The target is an excisionase family DNA-binding protein from Actinomycetes, possibly a single domain of it.

Target sequence: MPTSEHSQNDLLSVSQAAALVGVSLDTIRRWDNDGRIQSVRTPTGHRRFRRGDVEALLQPSPAAPADTTAVSA

Starting nanobody, numbered sequentially along the chain: EVQLVESGGGLVQPGGSLRLSCVGSGRSLSDHIVGWYRQAPGQEPEFLARITGTGLIYYADSVKGRFTISRDLAKSTVYLQMDYLKPEDTAVYYCNALDVDRYEWAWGQGTQVTVSS

In silico complex, binder last:
């Protein structure tokens, strides 16, 4: 059991992921349903999220990304 | 679509302070995660701070203790208070916002901060 580390592989519940990102539980569920983040399921069917994947949701493209985004779009 | 405009940049002496503003229009920032980044010439952009829709705040280690993010949702504005400025803080400063409902990012056009004698 990790005691002092916030591992990127730590599994977070919906409520823990929502608290980490600062959004509602419904938002986390919607992001999962839309494929923005991938959940794993416990044997009882509850969603769990890898901490690293949750944190990655908050990492945008570099500043002034319009050049990159405009070309792609 | 939220539109973001940064202001408050300028020339300041080392050790000085500036407060940057990021004003949103078109949509309320209450459903956005707003962040500050900077980019110096020839360098990759650097994350500085963000404030989430529920008010959680995160800072990069490089600016923790010197920079403070805050917001005034009634004015649709997010601030970056920058204290103890150093020449290495010289950069163009950008805000961005994540629309958490649509998972879409928007960026401001930036404001220049120059720290020099």
């Amino acid at each position: 059991m990790p005691t002092s580390e916030h591992s990127q592989n730590d599994l977070l519940s919906v409520s823990q992921a929502a608290a980490l990102v600062g959004v509602s539980l419904d938002t986390i569920r919607r992001w999962d349903n839309d494929g923005r983040i991938q959940s794993v399921r416990t044997p009882t069917g509850h969603r769990r999220f890898r901490r690293g994947d949750v944190e990655a949701l908050l990492q945008p493209s570099p500043a002034a990304p319009a050049d990159t985004t405009a070309v792609s779009a | 679509e939220v539109q973001l405009v940064e202001s408050g940049g300028g020339l300041v002496q080392p050790g000085g302070s500036l407060r940057l503003s990021c004003v949103g229009s078109g949509r309320s920032l209450s459903d956005h995660i707003v962040g500050w980044y900077r980019q110096a010439p020839g360098q990759e952009p650097e994350f500085l701070a963000r404030i989430t829709g529920t008010g959680l705040i995160y800072y990069a280690d490089s600016v923790k203790g010197r920079f403070t993010i805050s917001r005034d949702l009634a004015k649709s504005t997010v601030y970056l208070q920058m204290d103890y400025l150093k020449p290495e803080d010289t950069a163009v400063y950008y805000c961005n916002a994540l629309d958490v409902d649509r998972y879409e990012w928007a960026w401001g056009q930036g404001t220049q901060v120059t720290v020099s004698s």

All structures here are model-generated, and every effect on binding is a prediction from scoring those interfaces, not a measurement.

The first mutant is G53V+E104R. The binder's G53, in CDR2, only grazes the target's G22, and E104, in CDR3, has no stable partner. The result is a plain predicted gain, and this mutant becomes the incumbent, the best design so far and the base for further replacements. V53 forms a backbone-to-backbone hydrogen bond with G22, while the binder's T52 gains a bond to G22 and T54 reaches the target's V23. The binder's V100 loses its backbone bond to the target's R30. Since R104 finds no partner either, a better-seated CDR2 is the likelier explanation, though neither replacement is tested alone.

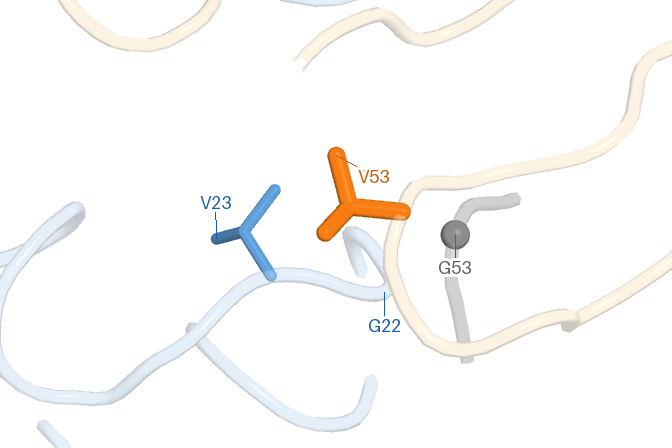
G53V beside the target's G22 and V23, with the old side chain in gray, the new one in orange and target residues in blue. Throughout, dashed lines are the polar contacts of just the one model drawn; some don't hold up in repeat predictions, and the text doesn't count them.

N96F+D101W changes CDR3, where N96 lightly brushes the target's P60 and D101 makes a salt bridge with its R30. The mutant scores far below the incumbent. F96 has no lasting contact, W101 merely rests against R30, and several contacts elsewhere lapse, including T52's bond to G22. Trading a polar partner of arginine for a bulky ring probably contributes.

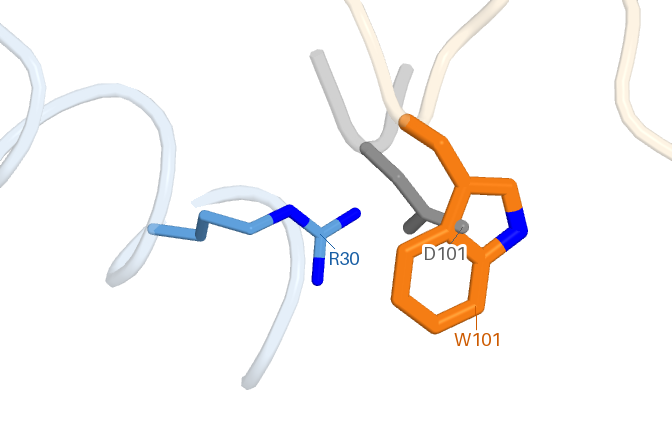
D101W next to the target's R30.

D101N+W105F replaces the same salt-bridging aspartate along with the binder's W105, which lies against the target's L58 and P60. The ranking is essentially unchanged, and the incumbent stays. N101 hydrogen-bonds to R30, and F105 covers L58, Q59 and P60. This suggests that a neutral polar group can stand in for the charge, and a smaller aromatic ring for tryptophan.

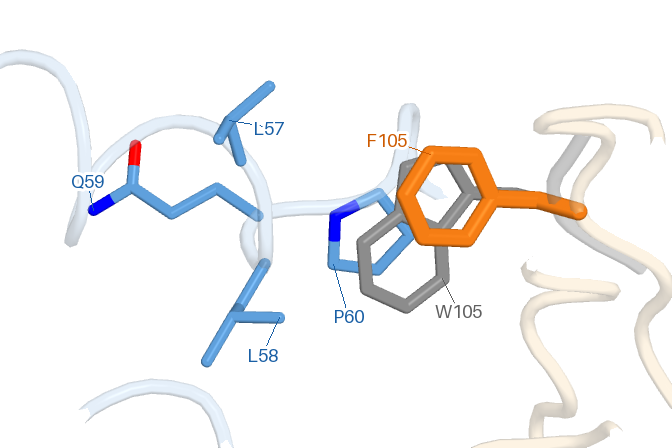
W105F with the target's L57, L58, Q59 and P60.

In R50K+L56F, both replacements fall in CDR2. R50 leans on the target's L58, and L56 skims its A19 and L20. This pair underperforms badly in silico. K50 hardly reaches L58, F56 makes no consistent contact, and T52 loses its bond to G22. The loop may sit less well against the target, but the blame cannot be divided.

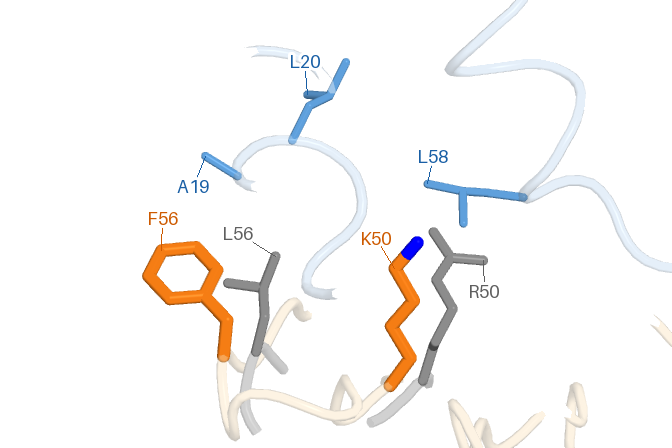
R50K and L56F near the target's A19, L20 and L58.

L56S+V100T pairs that lightly engaged leucine with the binder's V100, which touches the target's V23, T27 and W31 and hydrogen-bonds to W31 through its backbone. The mutant plainly outperforms the incumbent in silico and takes its place. S56 has no steady contact. T100 gives up T27 but keeps V23 and W31, and its backbone now bonds to both R30 and W31. Threonine keeps valine's branched shape while adding polarity, which may suit a site bordered by arginine, although removing an exposed leucine could also help.

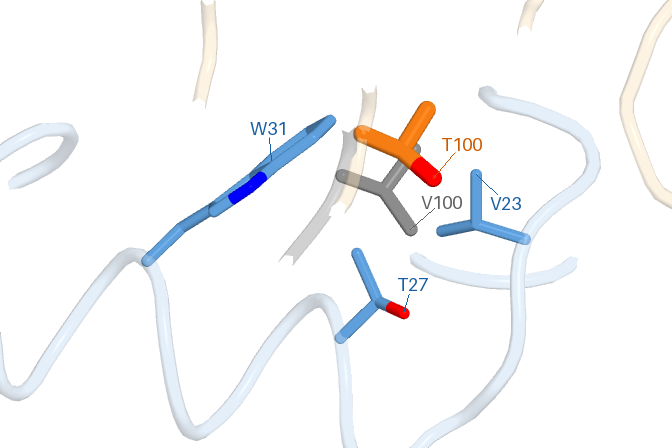
V100T among the target's V23, T27 and W31.

Next comes V53L+T100P. In the incumbent, V53 bonds to the target's G22 and touches V23, while T100 holds R30 and W31 through its backbone. The predicted loss is large. L53 barely meets G22, and the neighboring T54 loses its hold on that residue. P100 still contacts V23 and W31 but drops the bond to R30. Proline has no backbone NH to donate and leucine branches differently from valine, so both loops may be disturbed.

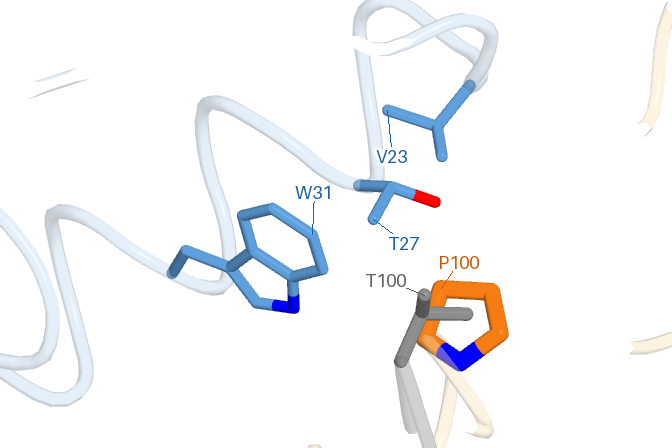
T100P with the target's V23, T27 and W31.

T100V+Y103F restores the original valine and alters the binder's Y103, which sits against the target's W31, R36 and L57 and hydrogen-bonds to the L57 backbone. It ranks plainly lower. V100 regains T27 but loses the backbone bond to R30, and F103 keeps the ring contacts without the bond to L57. Each replacement removes a hydroxyl, so the polar groups seem to add something beyond shape.

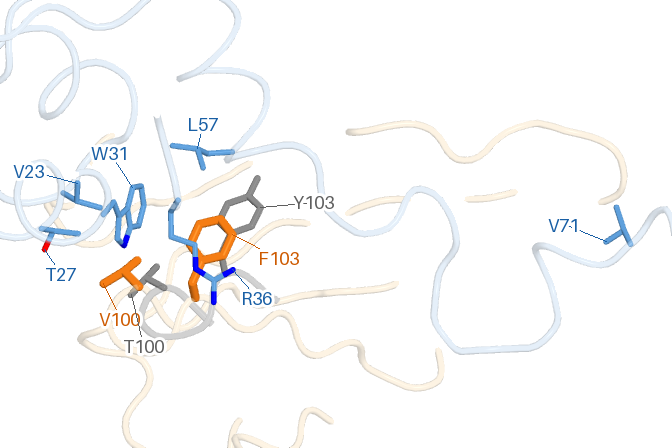
T100V and Y103F with the target's V23, T27, W31, R36, L57 and V71.

D101W+W105L replaces the binder's partner for the target's R30 and the ring covering its L58 and P60. The mutant falls far below the incumbent in the ranking. It cannot be placed reliably on the target, so there are no new contacts to interpret. D101W has now appeared in two large predicted losses, which makes it a suspect without clearing L105.

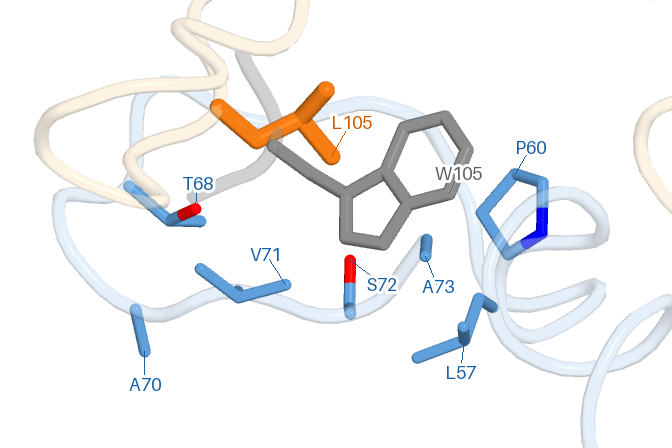
W105L with the target's L57, P60, T68, A70, V71, S72 and A73.

T52V+T100V turns two binder threonines into valines. T52 rests on the target's G22, and T100 sits at V23, R30 and W31. A large predicted loss follows. V52 touches V21 and G22, but V53 and T54 both leave V23, and T54 loses a bond to the G22 backbone. V100 again lacks the bond to R30. The hydroxyl at 52 may help organize CDR2, though the reversion at 100 could account for part of the drop.

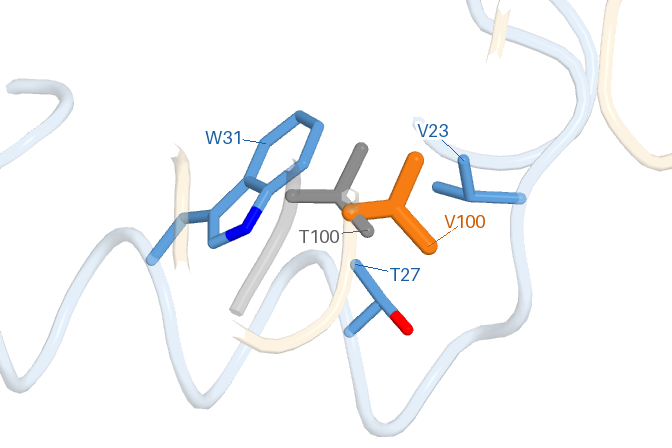
T100V beside the target's V23, T27 and W31.

T52H+L98M again replaces the threonine over the target's G22, this time with the binder's L98, which only grazes W31 and L57. It scores far below the incumbent. H52 bonds to the backbone of V21 and touches V21, G22 and L58, while M98 meets W31. Meanwhile the binder's T54 loses a bond to G22, and its Y58 loses one to the target's L20. The larger residues apparently gain their contacts at their neighbors' expense.

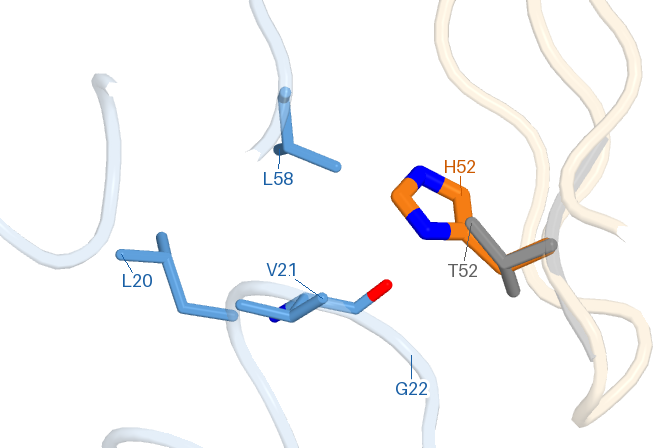
T52H with the target's L20, V21, G22 and L58.

In T54I+W105R, the binder's T54 starts out touching the target's G22 and V23, bonded to the G22 backbone through both side chain and main chain. W105 covers L58 and P60. The mutant ranks much lower. I54 keeps everything but the side-chain bond. R105 bonds to the backbones of L57 and L58 and touches P60, but no longer lies against L58, and Y103 loses its bond to L57. Arginine's new bonds seem poor compensation for a missing ring and hydroxyl.

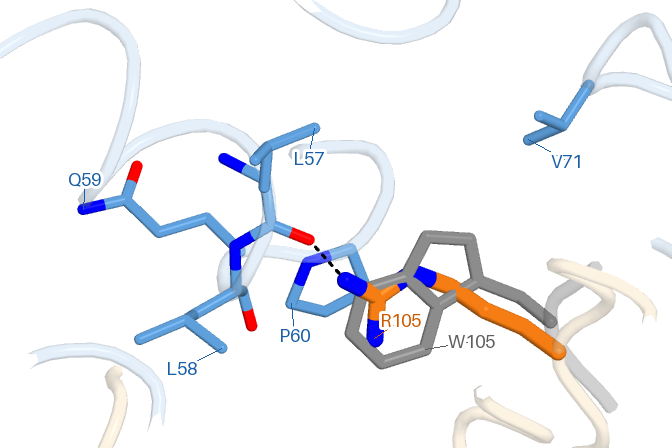
W105R with the target's L57, L58, Q59, P60 and V71.

R50K+T54Y replaces the arginine on the target's L58 and the threonine bonded to its G22. In silico, it underperforms by a wide margin. No dependable binding arrangement emerges, so contacts cannot explain the result. Tyrosine may be too large for such a close approach to the target's backbone, but R50K also appeared in an earlier large loss.

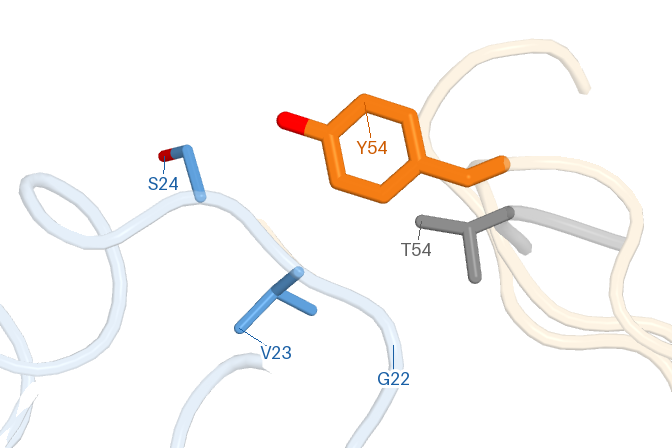
T54Y near the target's G22, V23 and S24.

I33L+L98V makes two conservative replacements. I33, in CDR1, brushes the target's V21, V23 and L58, and L98 brushes W31 and L57. The predicted loss is large, and the modelled complex is too uncertain to read. Perhaps these lightly contacting side chains matter for their exact shape, supporting the loops around them.

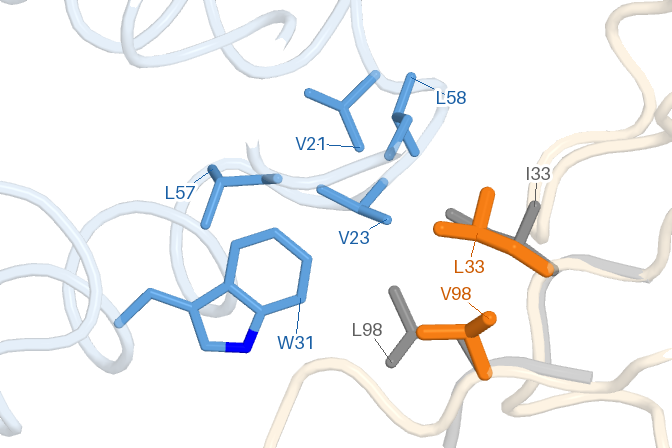
I33L and L98V overlaid on the incumbent's pose, with the target's V21, V23, W31, L57 and L58.

R50L+D101E changes the binder's contact with the target's L58 and its salt bridge with R30. The mutant scores about level with the incumbent, which is retained. E101 preserves the salt bridge. L50 has no stable contact, but the binder's I33 now settles against L58, possibly compensating. Arginine at 50 therefore looks dispensable, and its removal alone is unlikely to explain the losses with R50K.

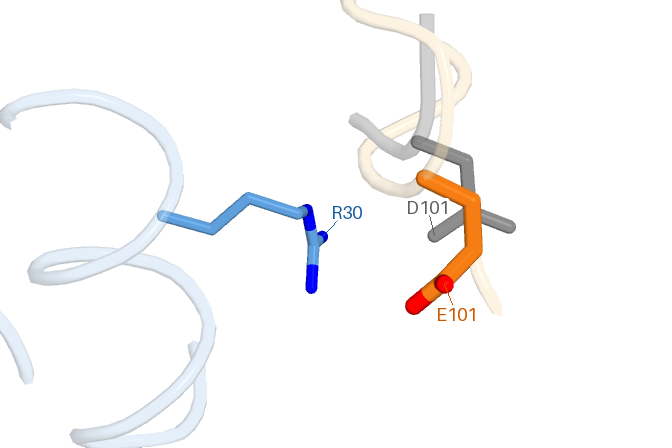
D101E beside the target's R30.

V53F+Y58D acts on the valine at the target's G22 and V23, and on the binder's Y58, which hydrogen-bonds to the L20 backbone. It ranks far lower. F53 touches V23 without the bond to G22, and D58 makes no sustained contact. As with leucine, a larger residue at 53 seems to disrupt the backbone pairing, and aspartate is probably too short to reach L20.

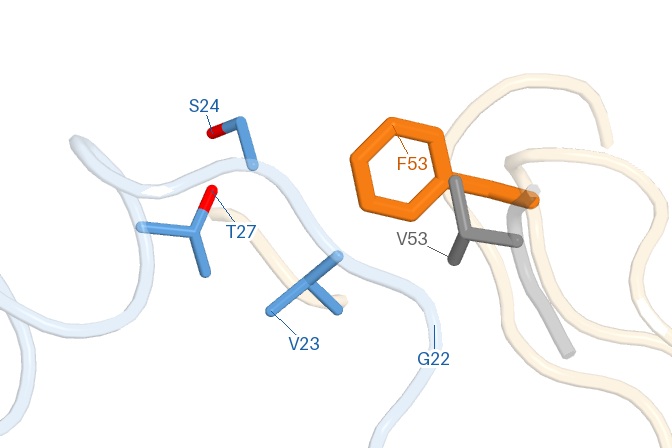
V53F with the target's G22, V23, S24 and T27.

Y58R+Y103V replaces two binder tyrosines, one bonded to the target's L20 and the other nestled among W31, R36 and L57. The outcome is a large predicted loss. R58 finds no partner, and V103 keeps W31 and R36 but loses L57 altogether. The binder's R50 also leaves the target's L58, and T100 loses its bond to R30. Tyrosine's combination of a rigid ring and a distant hydroxyl is probably hard to imitate.

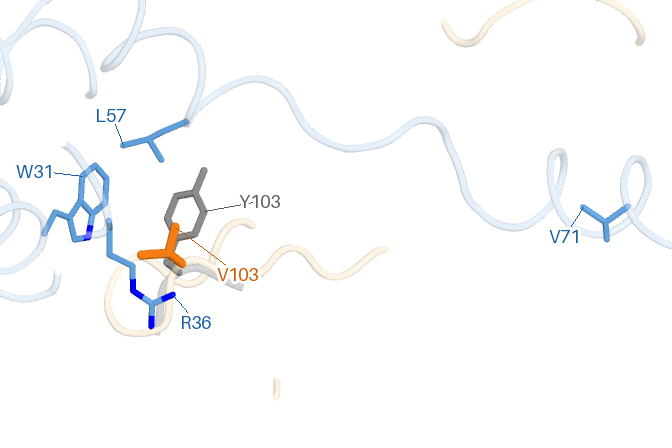
Y103V with the target's W31, R36, L57 and V71.

Y103F+W105R alters the CDR3 rings that together cover the target's W31, R36, L57, L58 and P60. This mutant scores far below the incumbent. F103 retains its ring contacts without the hydrogen bond. R105 bonds to the L57 backbone but no longer lies against L58 or P60, and T100 slips off V23. Y103F came with a smaller loss when W105 was intact, which points toward arginine being a poor match for this nonpolar patch.

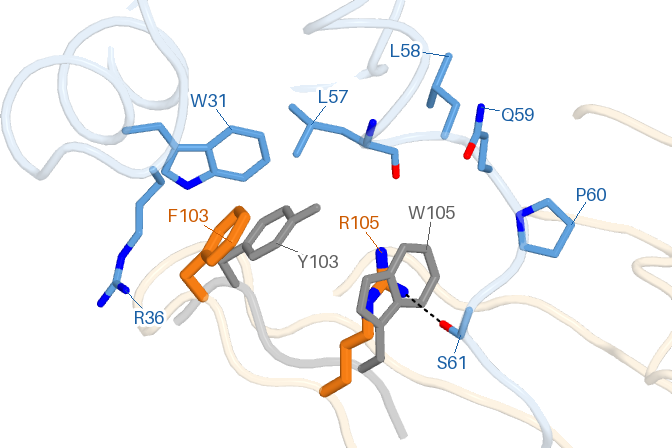
Y103F and W105R with the target's W31, R36, L57, L58, Q59, P60 and S61.

N96L+L98T replaces two marginal contacts, the binder's N96 near the target's P60 and L98 near W31 and L57. It underperforms heavily in silico and yields no trustworthy model of the complex. The contacts offer no explanation, although every mutant that alters 96 or 98 fares poorly, hinting at a structural role in CDR3.

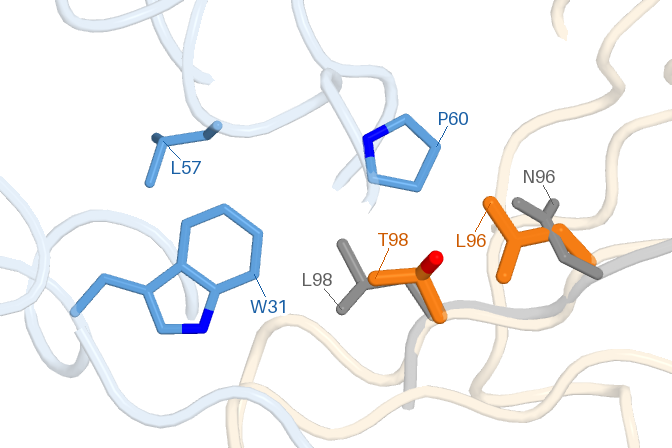
L98T and N96L overlaid on the incumbent's pose, with the target's W31, L57 and P60.

The best design overall is the incumbent carrying G53V+L56S+V100T+E104R. It ranks far above the starting nanobody, and its interface is predicted with confidence.

Final sequence: EVQLVESGGGLVQPGGSLRLSCVGSGRSLSDHIVGWYRQAPGQEPEFLARITVTGSIYYADSVKGRFTISRDLAKSTVYLQMDYLKPEDTAVYYCNALDTDRYRWAWGQGTQVTVSS

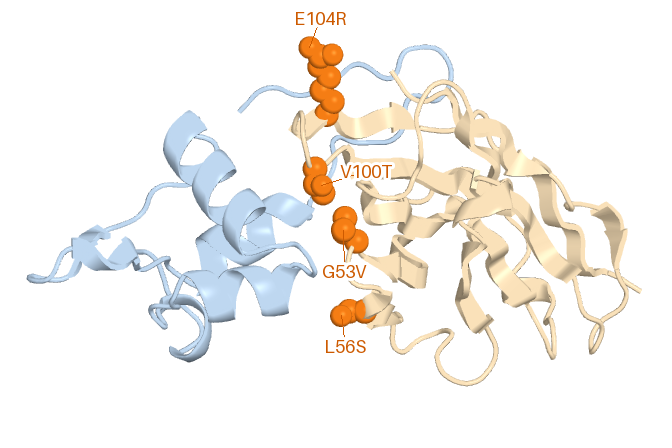
The whole final complex, with the target in pale blue, the binder in pale orange and side chains that differ from the start as orange spheres.

For this target, the predictions favor a compact CDR2 that hydrogen-bonds to the exposed backbone around L20 and G22. That means threonines at binder positions 52 and 54, valine at 53 and tyrosine at 58. In CDR3, they favor threonine at 100 against the target's V23, R30 and W31, and an acidic or amide side chain at 101 facing R30. Tyrosine at 103 serves W31, R36 and L57 with both ring and hydroxyl, and tryptophan or phenylalanine at 105 covers L58 and P60. The framework's Y37, W107 and Y94 extend the contact along the target's P60, A63 and P65.

The predictions argue against bulkier residues at binder positions 52 to 54, removing the interface hydroxyls, proline at 100, tryptophan at 101 and arginine at 105. They also favor keeping I33, N96 and L98, however slight their contacts look. Because every mutant carries two replacements, these preferences are inferences from the overall pattern, and whether any of the designs really binds remains unknown.